# Reading an antibody interface on a Streptomyces STAS domain protein

The target, a STAS domain-containing protein from Streptomyces: MTTSPDAEPHAASPSPGPRRTVRLALTGDLDHDTCGDLLRQVRLALREHEGAEELRLDCGELGAVDSMGLSTLLQIHREACRDGIGFRLDDIGPVLKRLLDLTGTYEHLHASQGPTTAADGQHP

The starting antibody Fv: VH: EVKLDETGGGLVQPGRPMKLSCVASGFNFSRHNINWVRQSPEKGLEWVAQIYNPGLFYETYYSDSVKGRFTISRDDSKSSVYLQMNNLRAEDMGIYYCTSKGRKNFYWGQGTLVTVSA VL: DVVMTQTPLSLPVSLGDQASISCRSSQSLDEDDGYSELHWYLQKPGQSPKLLIYKGSNRASGVPDRFSGSGSGTDFTLKISRVEAEDLGVYFCSQDSEDTQTFGGGTKLEIK

Backbone model:
């Protein structure tokens, strides 16, 4: 186990993608100790990318997510959609998928994507 | 070219209903939050109602002056928004604008006049 | 309800003057994302309002750089560095820091 229990989730700098998409790669655990830093990183990334039409969080290297971490994802989704920015989680691992299924939040978090795109996290 | 085209205004007697429509084109309507705003000489610009985009589940909000009487709705497949106005009063009189808010693009239609008179 | 107060109600100017319009809210409009949910519009005679400044200080597309917005918290200012004839009309501020909106009463910019 190489992840630090107190490390903030590491959203990498926004990477290039479609012209109007902001992508952030999440690493480490998302919990009450780290959720505030993620929220700040997302807000900064969107502020620096004024043309953003979509926000995608890449969860491939995301560690454990507790109830505060889930609440933070829900808040990020709400803030993006309030500003007319679509929201999606990419590369959802089995632990996060289980949490989203158990809480019934998968469809909620992908509501901006339309009725058919939310099932697998795969998107064009 | 961006366009918001309000229709349905006219003369109505107090206590009667009226339905306004707004058809949008030239932008990504499904990402925008839609509002009705009215304007009168007495009150200036007055927000009436909002309906959020589908990412926020089409949540609706109303000013206190219209709660229980007005209903906002949208049909994204037709790029349209509606305002059902029931039990109209003299204070509801004015020009009604359909407005569309995205991230940095806030569009206004030309307005449709609602006159409430016995 | 958030009350928006604009001053002055009327602002007579000569072309080329600087103009300054104030908007004050009854509660802070600052958001946790670093923006203020305060917007400025111009309504020319016979037209609908058009956006000038969004989220405190951001110019809308096509708005000349002689328009600038500033302020935070409860106090906001719109400045026009050199008034041109096309700038005449009524200016409104608005807020939508919650799921609702309110508008200021307007400031009429007119020639002396």
């Amino acid at each position: 186990m190489t992840t630090s229990p107190d490390a903030e989730p590491h959203a990498a700098s926004p990477s290039p993608g479609p012209r109007r998409t902001v992508r952030l790669a999440l690493t480490g655990d998302l919990d009450h100790d780290t959720c505030g830093d993620l929220l700040r990183q997302v807000r900064l990334a969107l502020r620096e990318h004024e043309g953003a039409e979509e926000l995608r969080l890449d969860c491939g290297e995301l560690g454990a997510v507790d109830s505060m971490g889930l609440s933070t994802l829900l808040q990020i989704h709400r803030e993006a959609c309030r500003d007319g920015i679509g929201f999606r989680l990419d590369d959802i691992g089995p632990v996060l998928k289980r949490l989203l299924d158990l809480t019934g939040t998968y469809e909620h978090l992908h509501a901006s994507q339309g009725p058919t795109t939310a099932a697998d996290g795969q998107h064009p | 070219e961006v366009k918001l085209d309000e229709t349905g205004g006219g003369l109505v007697q107090p206590g009667r209903p009226m339905k306004l429509s707004c058809v949008a084109s030239g932008f990504n309507f499904s990402r925008h939050n839609i509002n009705w705003v009215r304007q009168s000489p007495e009150k200036g610009l007055e927000w009436v109602a909002q309906i959020y985009n589908p990412g926020l589940f089409y949540e609706t909000y109303y000013s206190d002056s219209v709660k229980g009487r007005f209903t906002i709705s949208r049909d994204d497949s037709k790029s349209s928004v509606y305002l059902q106005m029931n039990n109209l009063r003299a204070e509801d009189m004015g020009i009604y604008y359909c407005t569309s808010k995205g991230r940095k693009n806030f569009y206004w239609g030309q307005g449709t006049l609602v006159t409430v008179s016995a | 309800d958030v009350v928006m107060t604009q001053t002055p109600l009327s602002l007579p100017v000569s072309l080329g003057d600087q103009a300054s319009i104030s908007c004050r809210s009854s509660q802070s409009l600052d958001e946790d994302d670093g923006y203020s949910e305060l917007h400025w519009y111009l309504q020319k005679p016979g037209q609908s309002p058009k956006l000038l400044i969004y989220k405190g200080s951001n110019r809308a597309s096509g708005v000349p750089d002689r328009f600038s917005g500033s302020g935070s918290g409860t106090d906001f200012t719109l400045k026009i560095s050199r008034v041109e004839a096309e700038d005449l009309g009524v200016y409104f501020c608005s807020q939508d820091s919650e799921d609702t909106q309110t508008f200021g009463g307007g400031t009429k910019l007119e020639i002396k």

The site centres on a target helix bearing His77, Arg78, Cys81, Arg82 and Asp83. Nearby are another helix with Arg43, Leu46 and Arg47, and a stretch around His108 and Ser112. Antibody residues are prefixed H: (heavy) or L: (light) and numbered sequentially along each chain; target residues have no prefix.

Every structure here, and every gain, loss or tie, is computed rather than measured. Each variant is built on and compared with the incumbent, the best design so far.

## 1. Is there any binding benefit from H:Arg31Glu + L:Asp32Tyr?

Prediction: None; the pair is a large liability. In CDR-H1, H:Arg31 rests on Gly84 and hydrogen-bonds to the Ser112 backbone, while L:Asp32 in CDR-L1 only grazes Arg43. The variant cannot be placed reliably. Reversing the charge near acidic Glu53 and Glu54 may be costly.

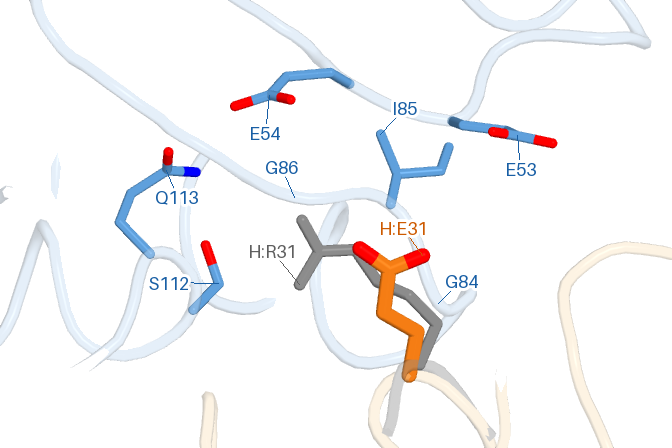
H:Arg31Glu overlaid on the incumbent's pose near Glu54, Gly84 and Ser112, with the old side chain gray, the new one orange and target residues blue. Dashes in these pictures mark polar contacts in a single prediction; some don't hold up in repeat predictions, and the text doesn't count them.

## 2. Which way does binding move with H:Pro54Phe + H:Arg103Val?

Prediction: Sharply downward. H:Phe54 in CDR-H2 adds packing on Ala111, Ser112 and Thr116. In CDR-H3, however, H:Arg103 hydrogen-bonds to the backbones of Leu46, His49, Glu50 and Asp83 and lies against Ile85, whereas valine hardly reaches Asp83. It may be too short for this recess.

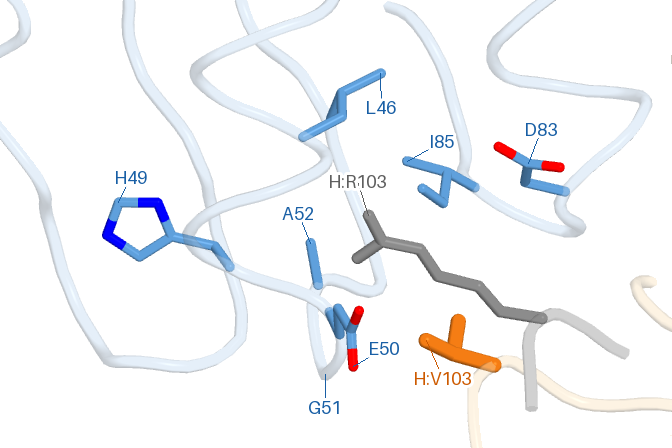
H:Arg103Val with Leu46, Glu50, Asp83 and Ile85.

## 3. What happens to affinity with H:Asn53Ala + H:Leu56Tyr?

Prediction: Affinity falls steeply. In CDR-H2, H:Asn53 hydrogen-bonds to the Cys81 backbone and H:Leu56 nestles against Arg78, Cys81 and Arg82. No dependable pose emerges for the variant. Alanine cannot make that side-chain bond, and tyrosine may crowd the helix.

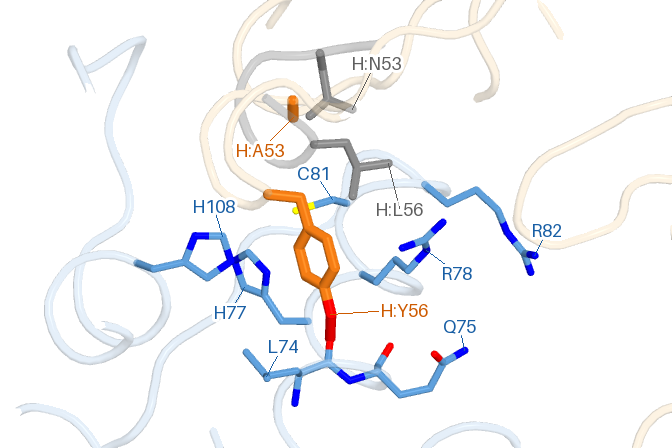
H:Asn53Ala + H:Leu56Tyr beside Arg78, Cys81 and Arg82.

## 4. Does H:Arg31Thr + L:Ser97Tyr leave binding intact?

Prediction: No, it badly impairs binding. Threonine keeps the Gly84 contact but loses the Ser112 bond, and H:Arg103 stops packing on Asp83. In CDR-L3, L:Tyr97 and L:Glu98 gain backbone bonds to Arg82, which apparently cannot compensate.

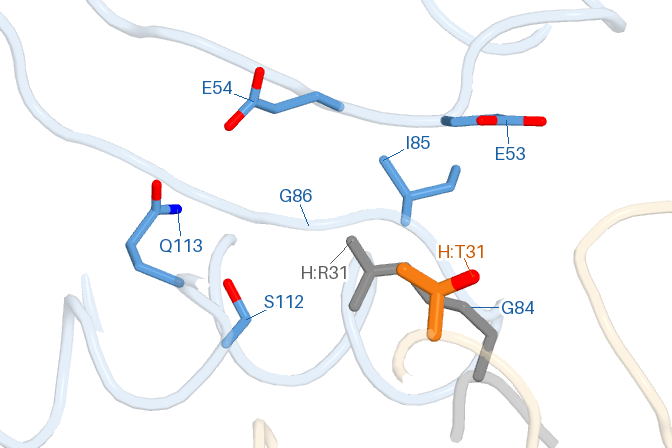
H:Arg31Thr near Gly84 and Ser112.

## 5. Does binding benefit from H:Pro54Lys + L:Asp33Asn?

Prediction: Yes, and this variant becomes the incumbent. Where proline only brushes Ala111, the long, flexible H:Lys54 donates a hydrogen bond to the Gln113 backbone. L:Asn33 in CDR-L1 keeps the Arg43 packing and adds a backbone bond to Arg47. H:Lys104 also pairs with Glu50, though L:Asp96 loses its bond to Arg82. Either replacement could be responsible.

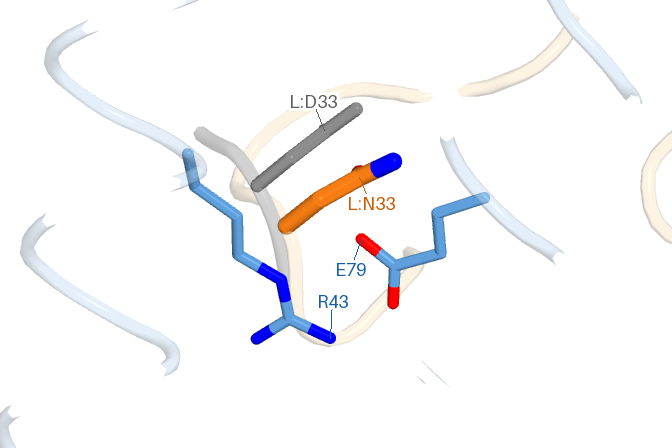
L:Asp33Asn with Arg43 and Glu79.

## 6. In which direction does H:Arg31Lys + H:Phe57Tyr shift binding?

Prediction: Far downward. Lysine keeps the Gly84 contact but loses the Ser112 bond and the Glu54 salt bridge that arginine makes in the incumbent. In CDR-H2, H:Tyr57 gains hydrogen bonds to Glu107 and His108 but no longer lies against His77. Extra hydrogen bonds do not guarantee a better design.

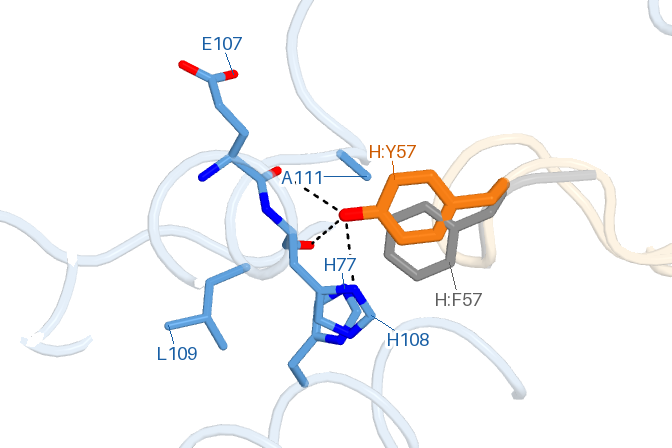
H:Phe57Tyr among His77, Glu107, His108 and Ala111.

## 7. How does affinity respond to H:Gly55Val + H:Tyr58Phe?

Prediction: It drops heavily, and the pose becomes uncertain. Within CDR-H2, the H:Gly55 backbone bonds to His77, while H:Tyr58 has no lasting target contact. A branched valine may obstruct that close approach or distort the loop.

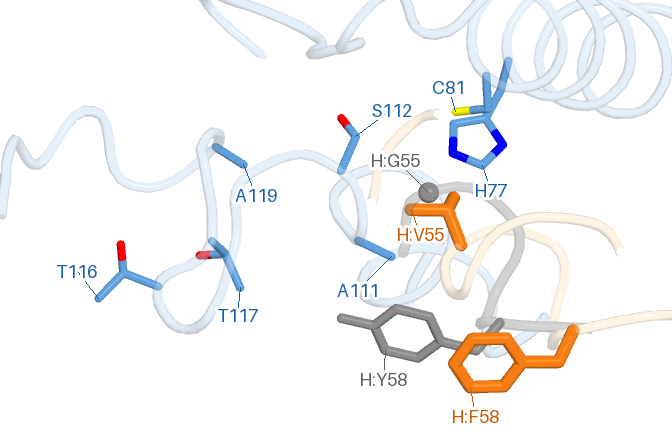
H:Gly55Val + H:Tyr58Phe with His77, Cys81 and Ala111.

## 8. Does binding survive H:Lys54Leu + H:Glu59Tyr intact?

Prediction: No, it suffers greatly. Leucine cannot supply lysine's bond to Gln113, and tyrosine cannot reproduce the salt bridge from H:Glu59, also in CDR-H2, to Arg78. Both losses are plausible causes, but the modelled complex is too uncertain to show new contacts.

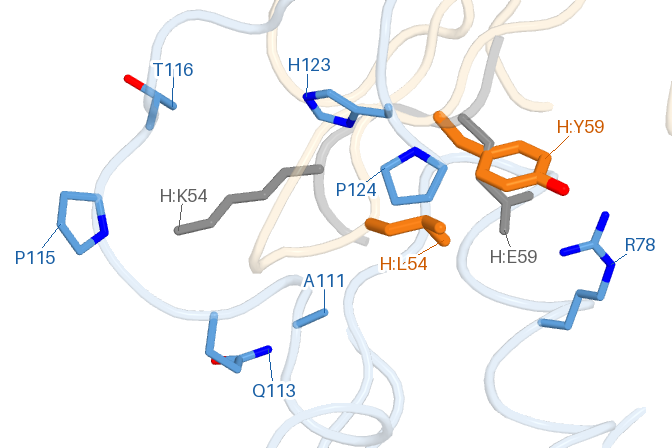
H:Lys54Leu + H:Glu59Tyr overlaid on the incumbent's pose near Arg78 and Gln113.

## 9. Is anything gained from H:Phe57Gly + L:Tyr35Glu?

Prediction: No real benefit or harm, so the incumbent stays. Glycine gives up the ring's packing on His77, His108 and Ala111. In CDR-L1, L:Glu35 turns a hydrogen bond with Arg47 into a salt bridge, though it sits near like-charged Glu50. H:Arg103 trades its bonds to Leu46, His49 and Glu50 for a salt bridge with Asp83. Gains and losses may cancel.

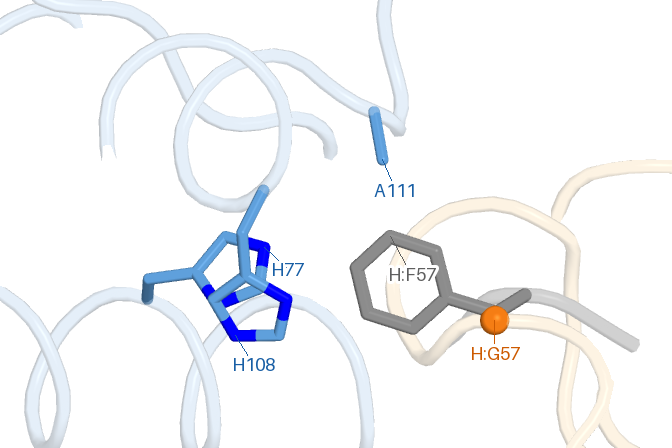
H:Phe57Gly with His77, His108 and Ala111.

## 10. Which way does H:Arg103Leu + L:Tyr35Glu move binding?

Prediction: Upward, giving a new incumbent. Leucine sheds arginine's side-chain hydrogen bonds but still packs on Leu46, Asp83 and Ile85 and keeps the backbone bond to Asp83. This suggests that the recess suits a well-fitted hydrophobic group.

L:Glu35 again bridges to Arg47 and now touches Arg43, a good charge match for that helix. H:Asn28 and H:Arg31 pick up bonds to Glu53, while the H:Glu59 bridge to Arg78 disappears. Neither replacement can claim the gain alone.

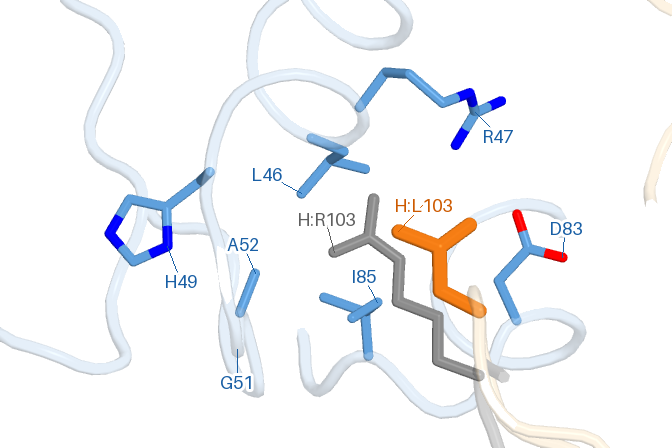
H:Arg103Leu with Leu46, Asp83 and Ile85.

## 11. What happens to affinity when H:Arg31Lys + L:Ser97Arg is introduced?

Prediction: It holds about steady, and the incumbent remains. Lysine loses the links to Glu53, Glu54 and Ser112. L:Arg97 merely skims Arg78 and Arg82, but neighbouring L:Asp96 gains a salt bridge with Arg82, perhaps offsetting the loss. The same lysine appears in variant 6, so the fall there may depend on H:Tyr57 or on the earlier background.

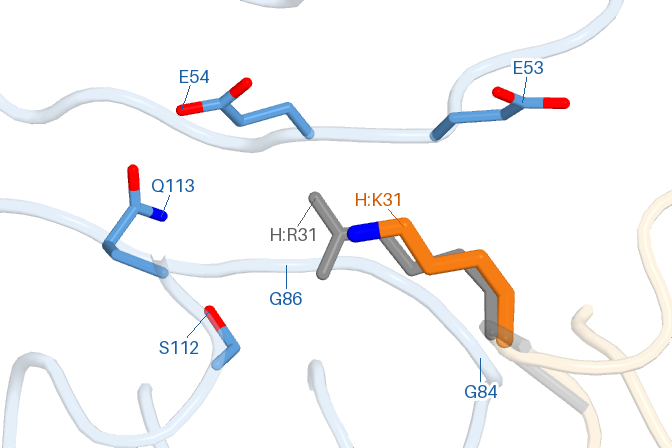
H:Arg31Lys near Glu53, Glu54, Gly84 and Ser112.

## 12. Does H:Lys54Pro + H:Leu103Ile preserve binding?

Prediction: No, it weakens binding greatly. Restoring proline removes lysine's backbone contacts, here with Gln113 and Pro115. Isoleucine keeps Asp83 and Ile85 but misses Leu46, perhaps because it branches nearer the backbone than leucine does. The pose also shifts, and H:Asn28 leaves Glu53.

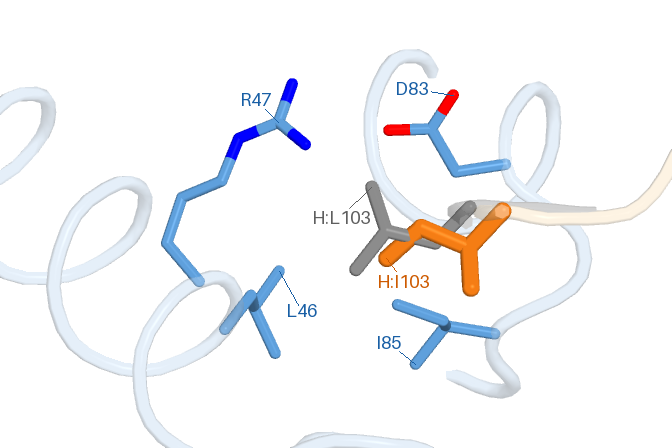
H:Leu103Ile with Leu46, Asp83 and Ile85.

## 13. Is there any binding benefit from H:Gly102Ala + L:Ser97Asn?

Prediction: None; it is a liability. Before and after, the CDR-H3 position only brushes Asp83 and Gly84, and the CDR-L3 position only brushes Arg82. L:Asn33 and L:Glu35 lose contacts with Arg43, but the edited positions' own contacts do not explain the decline.

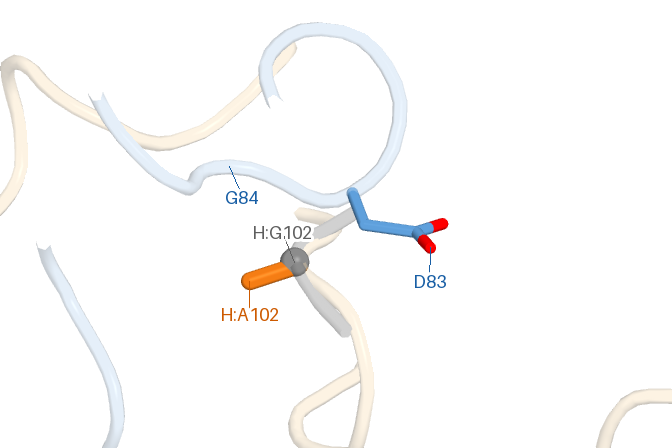
H:Gly102Ala beside Asp83 and Gly84.

## 14. In which direction does binding go with H:Leu56Phe + L:Asn58Ser?

Prediction: Steeply downward, without a trustworthy pose. L:Asn58 in CDR-L2 scarcely meets Arg47, whereas H:Leu56 sits against Arg78, Cys81 and Arg82. Together with variant 3, this suggests that an aromatic ring fits poorly there, though neither variant tests it alone.

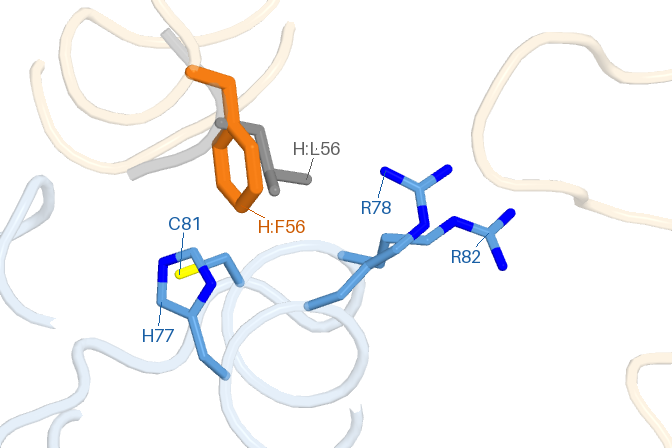
H:Leu56Phe overlaid on the incumbent's pose near Arg78, Cys81 and Arg82.

## 15. How does affinity change with H:Lys101Arg + L:Gly34Glu?

Prediction: It rises, and the variant takes over as incumbent. H:Lys101 in CDR-H3 makes no stable contact, but arginine's longer, broader side chain forms a salt bridge with Asp83 despite nearby Arg82. L:Glu34 in CDR-L1, like glycine, only grazes Arg43. Salt bridges also appear from L:Glu35 to Arg43 and from L:Asp96 to Arg82, so the benefit may come from better charge pairing overall.

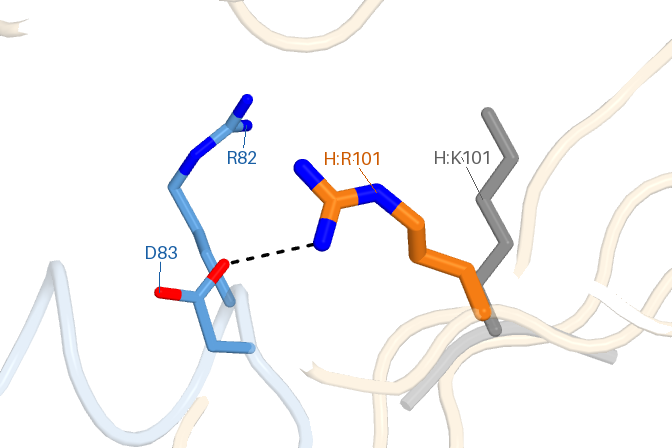
H:Lys101Arg with Arg82 and Asp83.

## 16. Does H:Arg101Ile + H:Leu103Tyr leave binding intact?

Prediction: No, it severely impairs binding. Isoleucine forfeits the Asp83 salt bridge. Tyrosine keeps the backbone bond to Asp83 but lies against Arg47 and Asp83, leaving Leu46 and Ile85. Its ring may be too bulky for the space leucine fills.

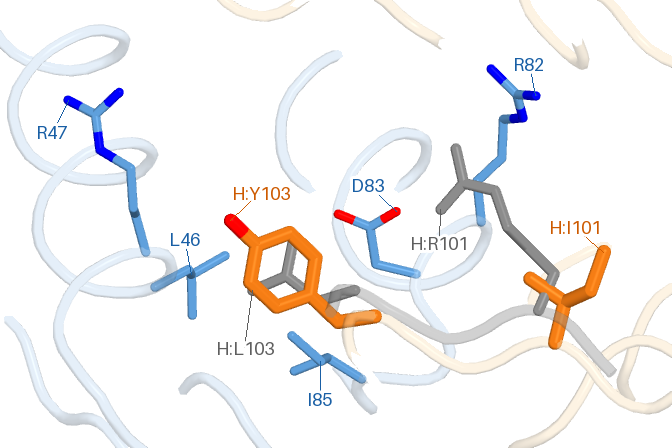
H:Arg101Ile + H:Leu103Tyr with Leu46, Arg47, Asp83 and Ile85.

## The resulting design

Variant 15 is the best overall: VH: EVKLDETGGGLVQPGRPMKLSCVASGFNFSRHNINWVRQSPEKGLEWVAQIYNKGLFYETYYSDSVKGRFTISRDDSKSSVYLQMNNLRAEDMGIYYCTSRGLKNFYWGQGTLVTVSA VL: DVVMTQTPLSLPVSLGDQASISCRSSQSLDEDNEESELHWYLQKPGQSPKLLIYKGSNRASGVPDRFSGSGSGTDFTLKISRVEAEDLGVYFCSQDSEDTQTFGGGTKLEIK

It carries H:Pro54Lys + H:Lys101Arg + H:Arg103Leu + L:Asp33Asn + L:Gly34Glu + L:Tyr35Glu. Its predicted binding is far better than the starting design's, and its interface is modelled with confidence.

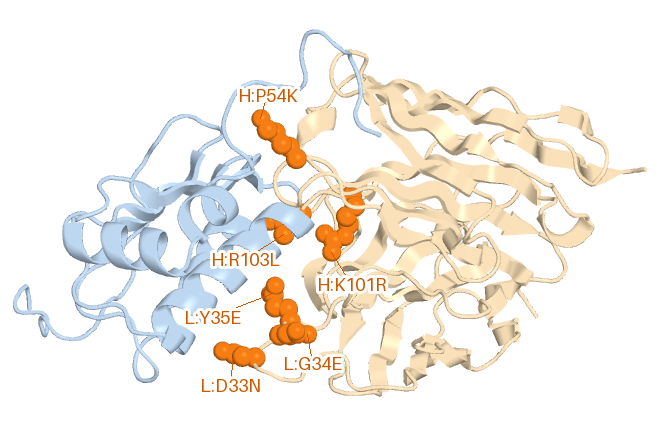
The final complex, with the target pale blue, the binder pale orange and side chains that differ from the start as orange spheres.

## What this target wants

Because the replacements come in pairs, these preferences are inferences. Along the central helix, the predictions favor keeping H:Asn53 for the Cys81 backbone, H:Gly55 for a close approach to His77, and H:Leu56 for packing among Arg78, Cys81 and Arg82. Beside Leu46 and Ile85, they favor leucine at H:103.

Elsewhere they favor matched charges and long hydrogen-bond donors. H:Arg101 and L:Lys55 meet Asp83, while L:Glu35, L:Asp96 and L:Asp99 meet the arginines of the two helices. H:Lys54 reaches the Gln113 backbone, and H:Arg31 reaches Glu54 and Ser112, although lysine is tolerated there in one pairing.

The predictions argue against aromatic rings at H:56, valine at H:55, valine, isoleucine or tyrosine at H:103, glutamate or threonine at H:31, and giving up the basic side chains at H:54 and H:101.